# Minibinder designs for a MOSC domain-containing protein

The target is a MOSC domain-containing protein from a Deltaproteobacteria bacterium.

Target sequence: MKTLQQLEAMWSAAPAAPRDRGTVELICVRVDRGVHRAPDAVEVTADDGVVGDRWSLAGDPARNYQITLINAAVARFVAHAGAPAIDVGDNFHVNFDLSAEALPPGARLRLGGAVVEVTPEPHTGCSTFRSRFGVDALAWVNGKPRRHLRLRGVNVRVIDPGRVCIGDVVERVC

Starting binder: MSERERMRERVRAAVELYYEFKEELPGIAPDNDLDDLLLMVAETFRDEGDPLTDEERAAVRAEVA

In silico complex, binder last:
Amino acid sequence: MKTLQQLEAMWSAAPAAPRDRGTVELICVRVDRGVHRAPDAVEVTADDGVVGDRWSLAGDPARNYQITLINAAVARFVAHAGAPAIDVGDNFHVNFDLSAEALPPGARLRLGGAVVEVTPEPHTGCSTFRSRFGVDALAWVNGKPRRHLRLRGVNVRVIDPGRVCIGDVVERVC
Amino acid sequence: MSERERMRERVRAAVELYYEFKEELPGIAPDNDLDDLLLMVAETFRDEGDPLTDEERAAVRAEVA
């Protein structure tokens, strides 16, 4: 597991993620608790979010939590031998700046064939994240000075449905 | 188990998790306030597929405030 100091050093050394045009690096479908698939492509719909994802199986699923994005570098930095990057559980790992400055709530992104909108609901590290990646990783993603960076990720909802593939463009559309 | 009893048990579990975070994080993530810790609790229940209701969130806040 990484220490807070290691995570801060890796983040400081990393190239800045783009704010205008990036890529989809990994797709995660959460088929069951702790059971993830990494398909090369997925359908995104207004009703289901990521088709096959367990979000839509909730009795009254909240649309403002429909899909999550994470900066692909953050997922790689917290990963270790016991928990690969996909274990963060976010639907799309993107090479894109997810900070509040780059993507305020209401901002829209194209993800391949789909369009999504950033919701106001914060995405924060939880007990499961702590158990997988350790308390230092939890402190790193949840720390108040780093909150504006949205290291744990962002919540988005579907505006226009479509197909999303690994390598597809991520770009701000408004 | 009655709906009321189930709610009380879920609120107790959420309060316990709140204090677990409160005790664990101050040396590592200083400046997390009541609202930040409550968000971490709520997110834990959401991740498990059984999100806290608005009533349960209010009850947890009332207990720990």
């Amino acid at each position: 597991m990484k220490t807070l100091q290691q995570l801060e050093a890796m983040w400081s050394a990393a190239p800045a993620a783009p704010r205008d045009r990036g890529t989809v690096e990994l797709i995660c479908v959460r088929v069951d608790r702790g059971v993830h698939r990494a398909p090369d492509a997925v359908e995104v719909t207004a009703d289901d979010g990521v088709v096959g994802d367990r979000w839509s199986l909730a009795g009254d699923p909240a649309r403002n939590y429909q899909i999550t994005l994470i900066n692909a570098a953050v997922a790689r930095f917290v990963a270790h031998a016991g928990a690969p990057a996909i274990d963060v559980g976010d639907n799309f790992h993107v090479n894109f700046d997810l900070s509040a400055e780059a993507l305020p709530p209401g901002a829209r992104l194209r993800l391949g064939g789909a369009v999504v909108e950033v919701t106001p609901e914060p995405h924060t590290g939880c007990s499961t994240f702590r158990s997988r990646f350790g308390v230092d990783a939890l402190a790193w993603v949840n720390g108040k000075p780093r909150r504006h960076l949205r290291l744990r990720g962002v919540n988005v909802r579907v505006i226009d449905p479509g197909r999303v593939c690994i390598g597809d463009v991520v770009e701000r559309v408004c | 188990m009655s709906e009321r009893e189930r709610m009380r048990e879920r609120v107790r579990a959420a309060v316990e998790l709140y204090y677990e975070f409160k005790e664990e994080l101050p040396g590592i993530a200083p400046d997390n306030d009541l609202d930040d810790l409550l968000l971490m609790v709520a997110e834990t229940f959401r991740d498990e597929g059984d999100p806290l209701t608005d009533e349960e969130r209010a009850a947890v806040r009332a207990e720990v405030a």

All structures and binding effects here are computer predictions, not measurements.

## The loop and helix 2

Q: The binder's loop residue I28 rests against the target's V135 and A139, while T44 in helix 2 hydrogen-bonds to the backbone of target S127. What does I28K+T44S do?

A: Computed binding goes up, and this design becomes the template, the base for further changes and comparisons. K28 forms a salt bridge with target D136, and S44 adds a hydrogen bond to S127's side chain. Either could contribute.

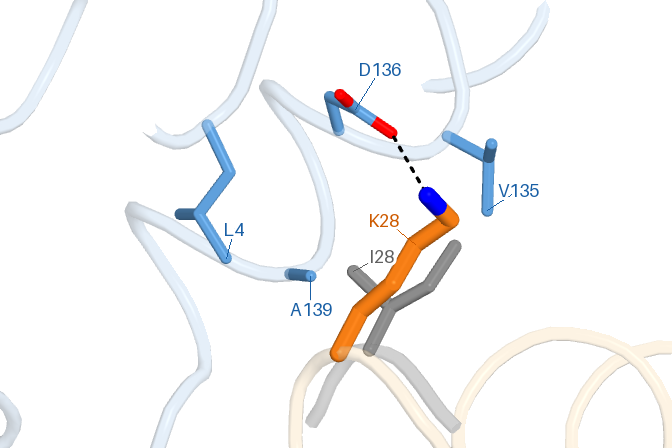
I28K beside target V135, D136 and A139, with the old side chain gray, the new one orange and target residues blue. These views use one predicted model apiece and draw its polar contacts as dashes; the discussion ignores those that don't recur across predictions.

Q: Loop residue N32 hydrogen-bonds to the target backbone at N142 and K144, and E43 in helix 2 lies against target T124 and C126. How does N32R+E43K fare?

A: It is a much poorer predicted binder. R32 sits near target R147 and K43 near target R152, so repulsion between positive charges is a likely cause. The binder's D47 also loses its bonds to target R54 and T128.

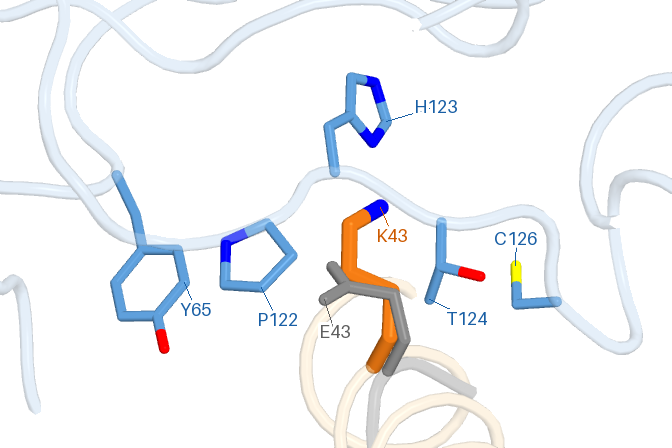
E43K with target Y65, T124 and C126.

Q: In helix 2, M40 contacts target L138 and N142, and S44 bonds to target S127. What follows from M40V+S44F?

A: Computed binding drops sharply, and the model cannot place the binder reliably. Valine may be too short to replace methionine, while phenylalanine brings bulk and lacks serine's hydroxyl.

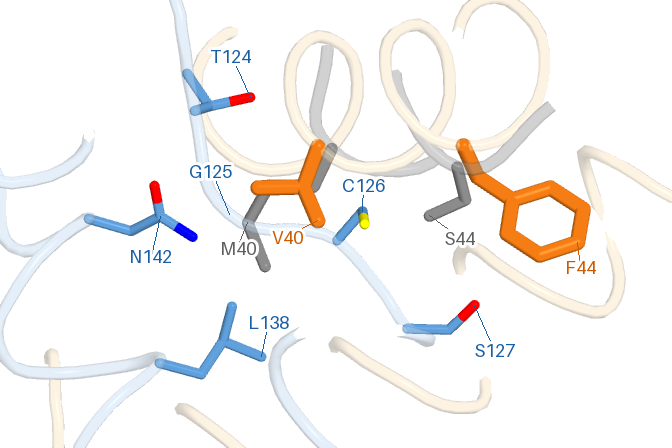
M40V+S44F near target S127, L138 and N142.

## Helix 1 and its neighbors

Q: F21 in helix 1 nestles among target S127, R130 and L138, and K28 pairs with target D136. What about F21Y+K28D?

A: By the model, this design is far less likely to bind, and its position on the target is uncertain. D28 would set a negative charge against D136, and tyrosine's hydroxyl may fit poorly where phenylalanine sat.

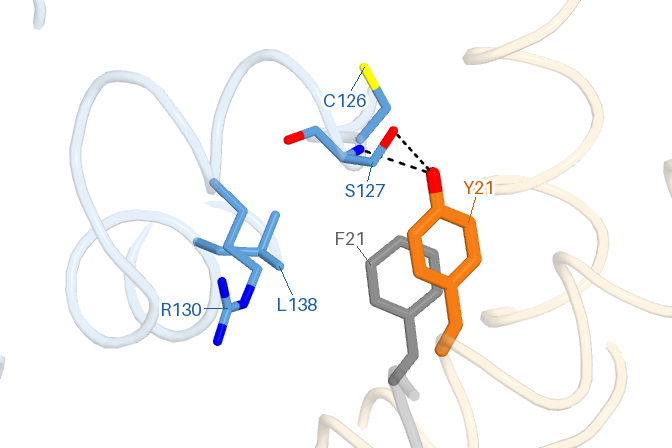
F21Y among target S127, R130 and L138.

Q: L25 in helix 1 meets target A139, and L39 in helix 2 covers target P122 and T124. What is the effect of L25M+L39K?

A: The result is a far poorer predicted binder, with no dependable binding geometry. A charged lysine may suit the proline surface badly, though the flexible methionine could share the blame.

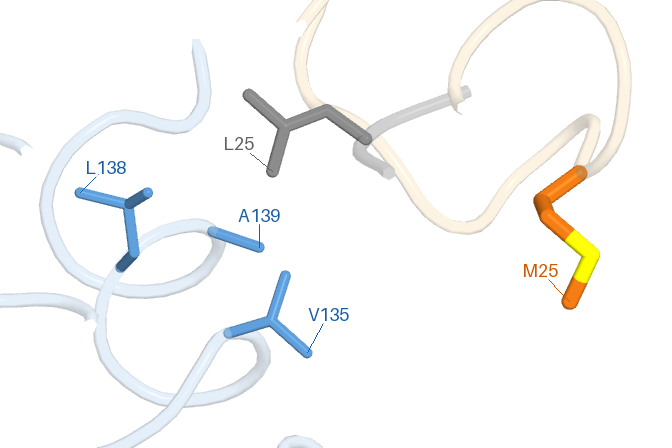
L25M laid onto the earlier design's pose, with target V135, L138 and A139.

## From the loop along helix 2

Q: What happens with N32L alone, which removes the loop asparagine's hydrogen bonds to the target backbone at N142 and K144?

A: The design is more likely to bind, by the model, and becomes the template. L32 only grazes target N142, K144 and R147, but the binder's D31 and E48 gain backbone hydrogen bonds to target K144 and R33. The benefit may be indirect, through how the loop settles.

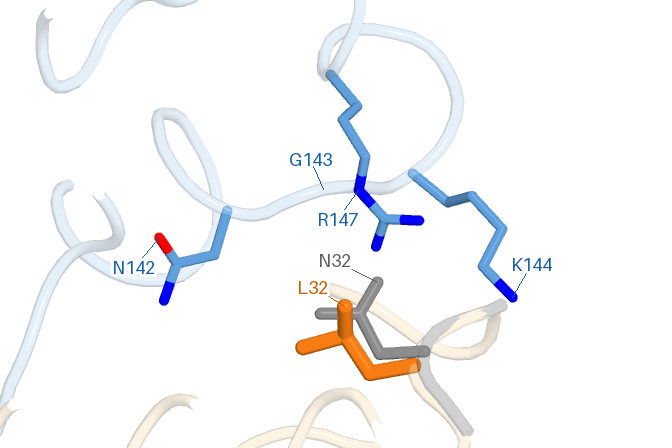
N32L next to target N142, K144 and R147.

Q: The binder's E43 leans on target T124, and its S44 bonds to target S127. How does E43L+S44H compare?

A: Computed binding falls steeply. L43 reaches target Y65 and T124, while H44 touches C126 and S127 without serine's hydrogen bonds. The binder's L39, M40 and D47 each lose contact with part of the target, suggesting that the larger ring nudges helix 2 out of place.

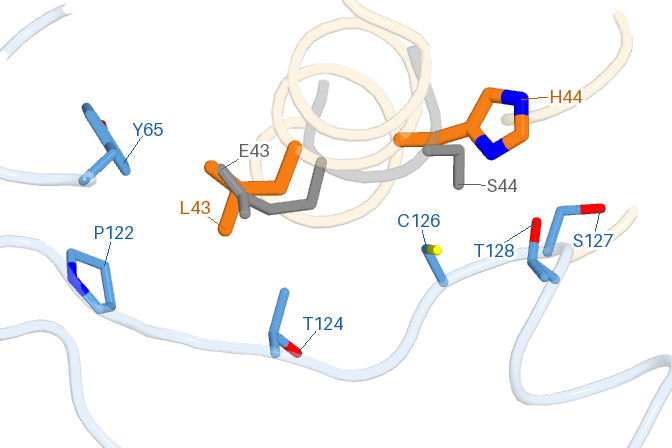
E43L+S44H facing target Y65, T124, C126 and S127.

Q: K28 contacts target V135 and pairs with D136, while L39 lies over target P122 and T124. Where does K28N+L39R lead?

A: It gives a much poorer predicted binder. N28 touches target L4 and trades the salt bridge for a hydrogen bond to D136. R39 keeps leucine's partners, but the binder's S44 loses its bond to the side chain of target S127. Both the lost charge pair and the new charge over proline may be costly.

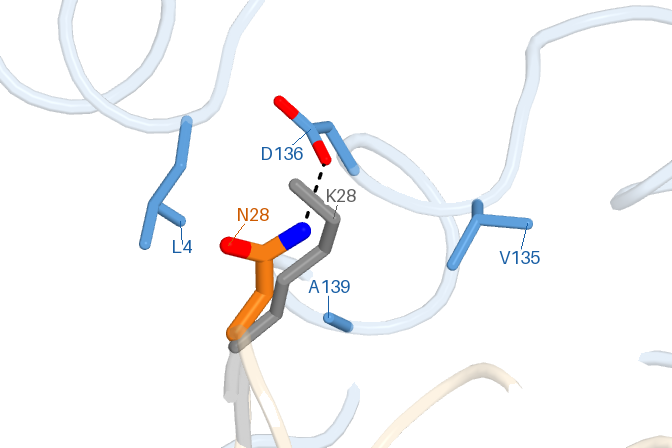
K28N with target L4, V135 and D136.

Q: E48 in helix 2 engages target R33 through a salt bridge and a backbone hydrogen bond, and also bonds to target T128. What does E48Q do?

A: Computed binding stays about level, and the template is kept. Q48 retains only the T128 bond, so the contacts with R33 appear dispensable.

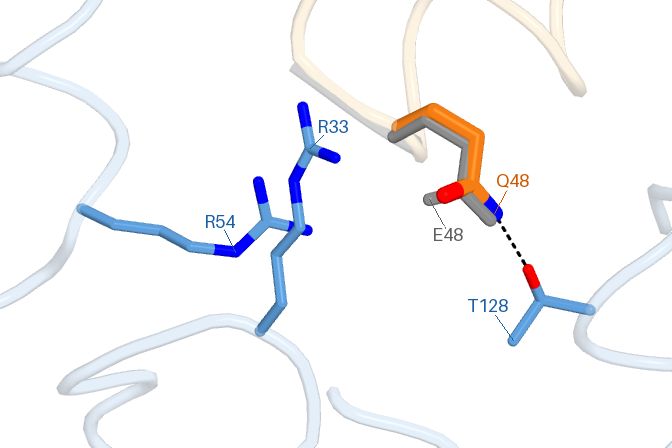
E48Q near target R33, R54 and T128.

## The loop and the helix leading into it

Q: In the loop, A29 sits against target A139, and L32 skims target N142, K144 and R147. How does A29D+L32N turn out?

A: The model finds it less likely to bind. D29 gains a salt bridge with target R146 and N32 a hydrogen bond to R147, but the binder's M40 loses target L138. Undoing the helpful N32L could explain the decline, so the aspartate's own effect is unclear.

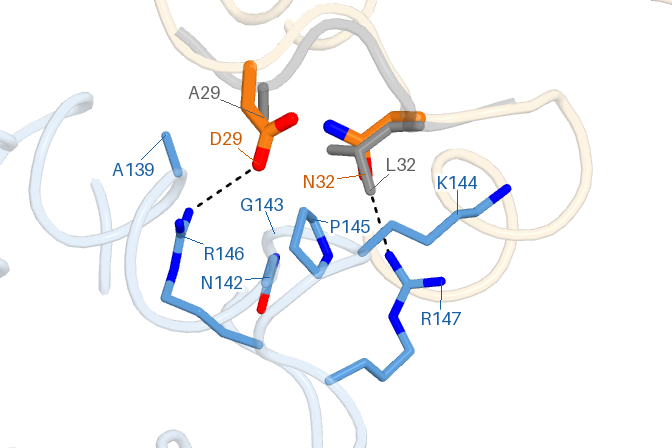
A29D+L32N beside target A139, R146 and R147.

Q: In helix 1, L17 touches target S127, and F21 contacts target S127, R130 and L138. What comes of L17A+F21Y?

A: Computed binding goes down a long way. A17 no longer reaches the target, and Y21 keeps L138 and bonds to the S127 backbone but loses R130. Both designs with tyrosine here fare badly, which casts suspicion on it, though each carries a second change.

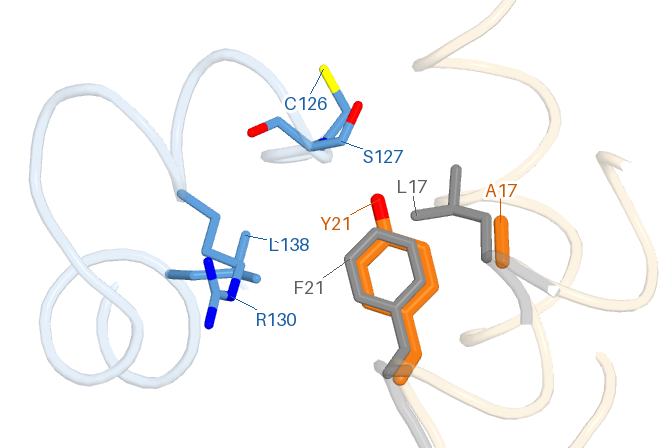
L17A+F21Y around target S127, R130 and L138.

Q: Neither P26, at the end of helix 1, nor G27, in the loop, makes lasting contact with the target. What does P26A+G27R bring?

A: This is a better predicted binder and the new template. Neither new residue engages the target, and K28 loses its touch on target V135, so contacts do not explain the gain. Replacing proline and glycine may favor a more suitable backbone shape at the turn.

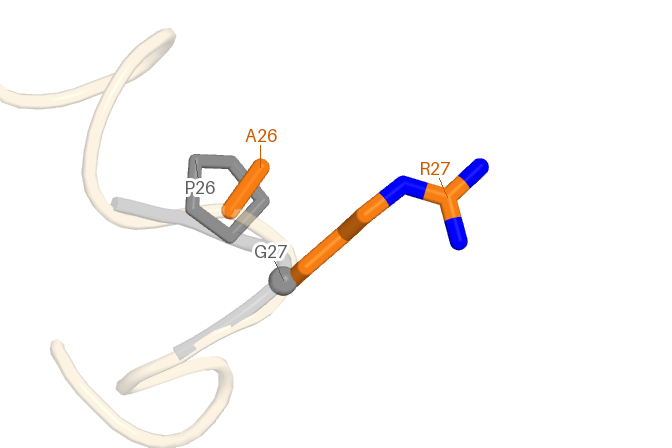
P26A+G27R, with no target residue close enough to draw.

## Helix 2 and the flanks of the site

Q: S44 bonds to both the backbone and the side chain of target S127, while E63 in helix 3 has no regular target partner. What about S44T+E63R?

A: Computed binding hardly moves, and the template stands. T44 keeps the backbone bond, and R63 makes no stable contact. Either small hydroxyl residue seems acceptable at 44, which hints that K28 supplied the first design's gain.

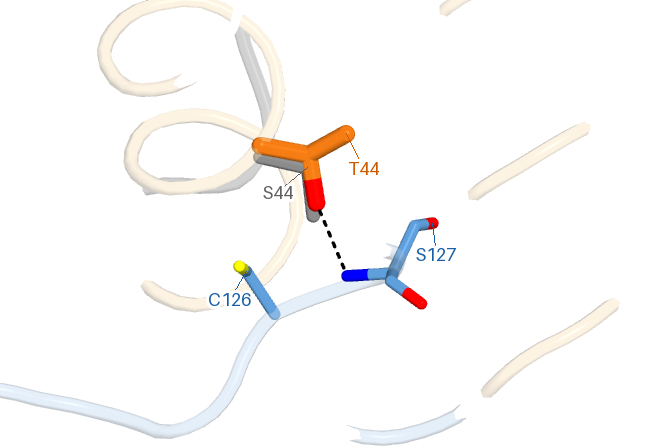
S44T with target C126 and S127.

Q: The binder's A29 meets target A139, and its E43 only brushes target Y65 and the stretch around T124. How does A29L+E43V do?

A: It is far less likely to bind, by the model, which finds no trustworthy arrangement for the complex. Leucine may be too large beside A139, and valine, branched close to the backbone, may weaken helix 2.

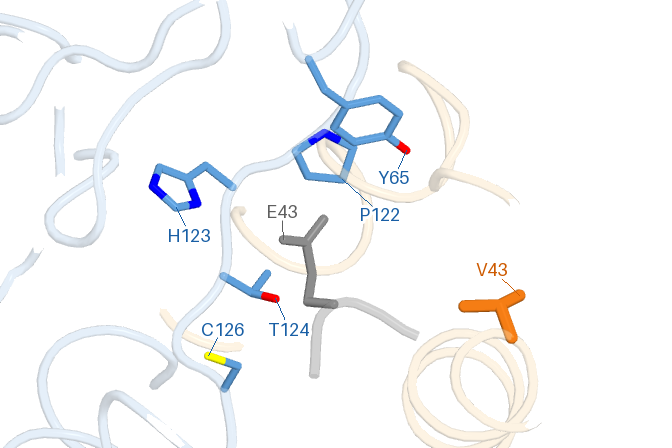
E43V laid onto the earlier design's pose, near target Y65, P122 and T124.

Q: L32 lies lightly against target N142, K144 and R147, and E48 pairs with target R33. What results from L32M+E48R?

A: The design is about as good a predicted binder as the template, which remains. M32 settles against N142, while R48 just skirts R33 and S127. As with E48Q, losing this salt bridge appears to cost little.

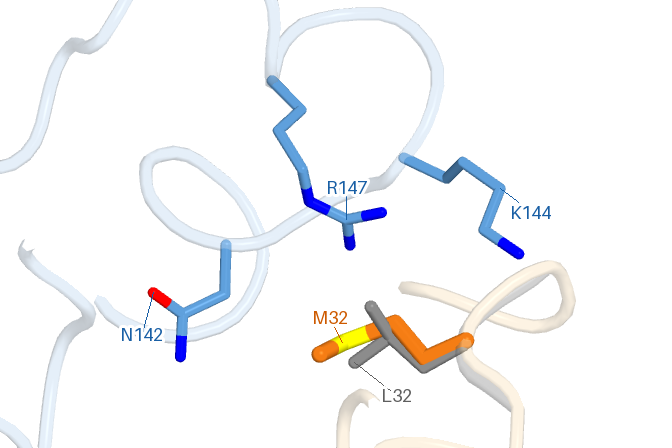
L32M beside target N142, K144 and R147.

## The surfaces around target R130, N142 and T124

Q: F21 fits among target S127, R130 and L138, and K28 bridges to target D136. What does F21M+K28R do?

A: Computed binding goes down. R28 keeps the salt bridge and adds target V135 and A139, whereas M21 contacts C126 and S127 but gives up R130 and L138. The missing aromatic ring is the likelier cause.

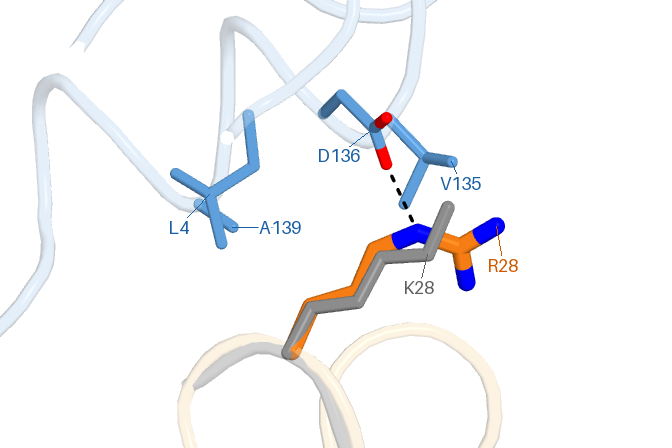
K28R with target V135, D136 and A139.

Q: In helix 1, E20 and E24 both form salt bridges with target R130, and E24 also contacts target V135. How does E20D+E24K fare?

A: It is about equally likely to bind, by the model, so the template is unchanged. D20 preserves its salt bridge, while K24 makes only glancing contact with R130 and V135. One acidic partner for R130 may be enough.

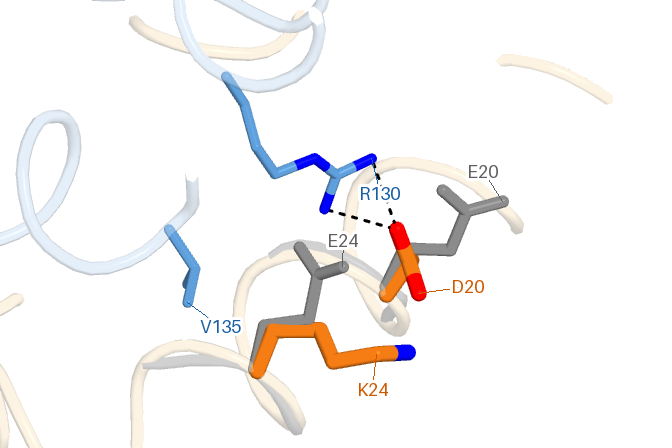
E20D+E24K near target R130 and V135.

Q: L32 grazes target N142, K144 and R147, and L39 covers target P122 and T124. What follows from L32F+L39F?

A: A poorer predicted binder results. F32 spreads over target A139, N142 and G143, and F39 keeps leucine's partners. The binder's A29 and M40 lose A139 and N142 respectively, so the ring at 32 may be displacing useful contacts.

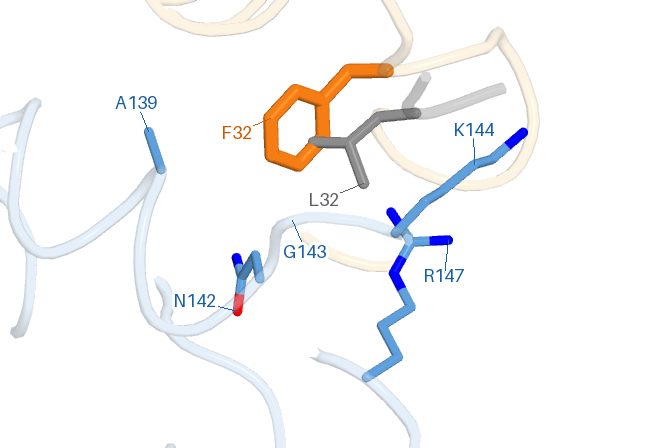
L32F against target A139, N142 and G143.

Q: E43 makes only faint contact with target Y65 and the stretch around T124. What does E43L do by itself?

A: Computed binding is essentially unchanged, and the template stays. L43 rests on Y65 and T124 without evident benefit. This points to histidine as the likely problem in E43L+S44H.

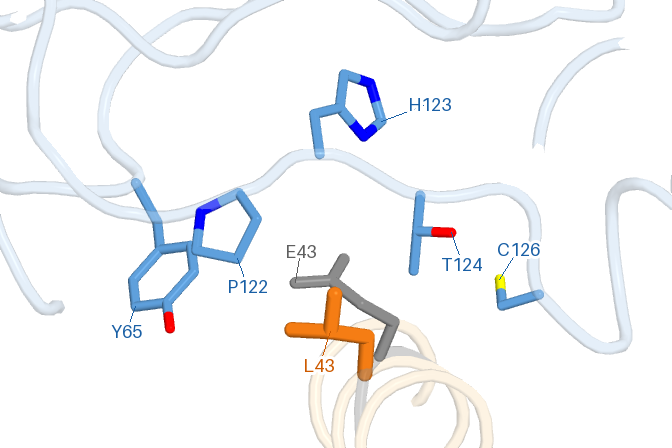
E43L with target Y65, P122 and T124.

## What the target wants from a binder

The best design carries P26A+G27R+I28K+N32L+T44S. It is a far better predicted binder than the start, and its modelled interface is confident.

Final binder: MSERERMRERVRAAVELYYEFKEELARKAPDLDLDDLLLMVAESFRDEGDPLTDEERAAVRAEVA

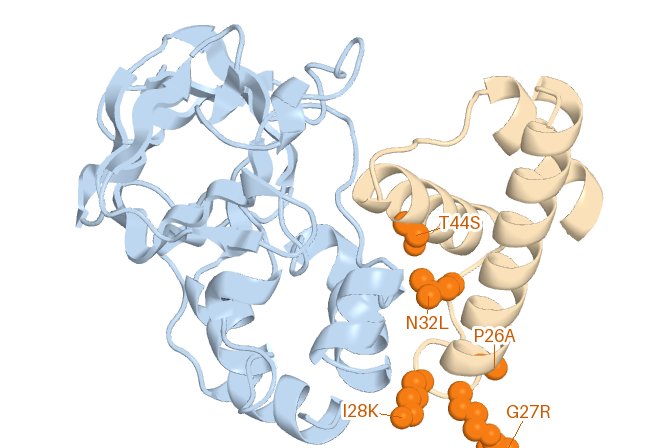
The whole final complex, with the target pale blue, the binder pale orange and side chains that differ from the start as orange spheres.

The predictions favor a nonpolar center: the binder's F21, L25 and M40 around target L138, a small A29 against target A139, and L39 over target P122 and T124. They also favor serine or threonine at binder position 44, bonding to the backbone of target S127. Most of this evidence comes from paired changes, so individual preferences are inferred.

Around that center, the predictions favor a positive residue at 28 facing target D136 and leucine or methionine at 32. Alanine and arginine at 26 and 27 help as a pair without touching the target. The binder's acidic residues meet the target's basic ones, E20 with R130 and D33 and D36 with K144, while D47 bonds to target R54 and T128. The roles of D33, D36 and D47 are untested. Positions 24 and 48 appear tolerant, and 43 accepts leucine.

The predictions argue against rings at 44, tyrosine or methionine at 21, loss of the positive charge at 28, and larger residues at 29. They also disfavor positive charge at 39, and positive charges at 32 and 43 together, near the target's arginines. New contacts that come at the expense of the central ones tend to accompany lower computed binding.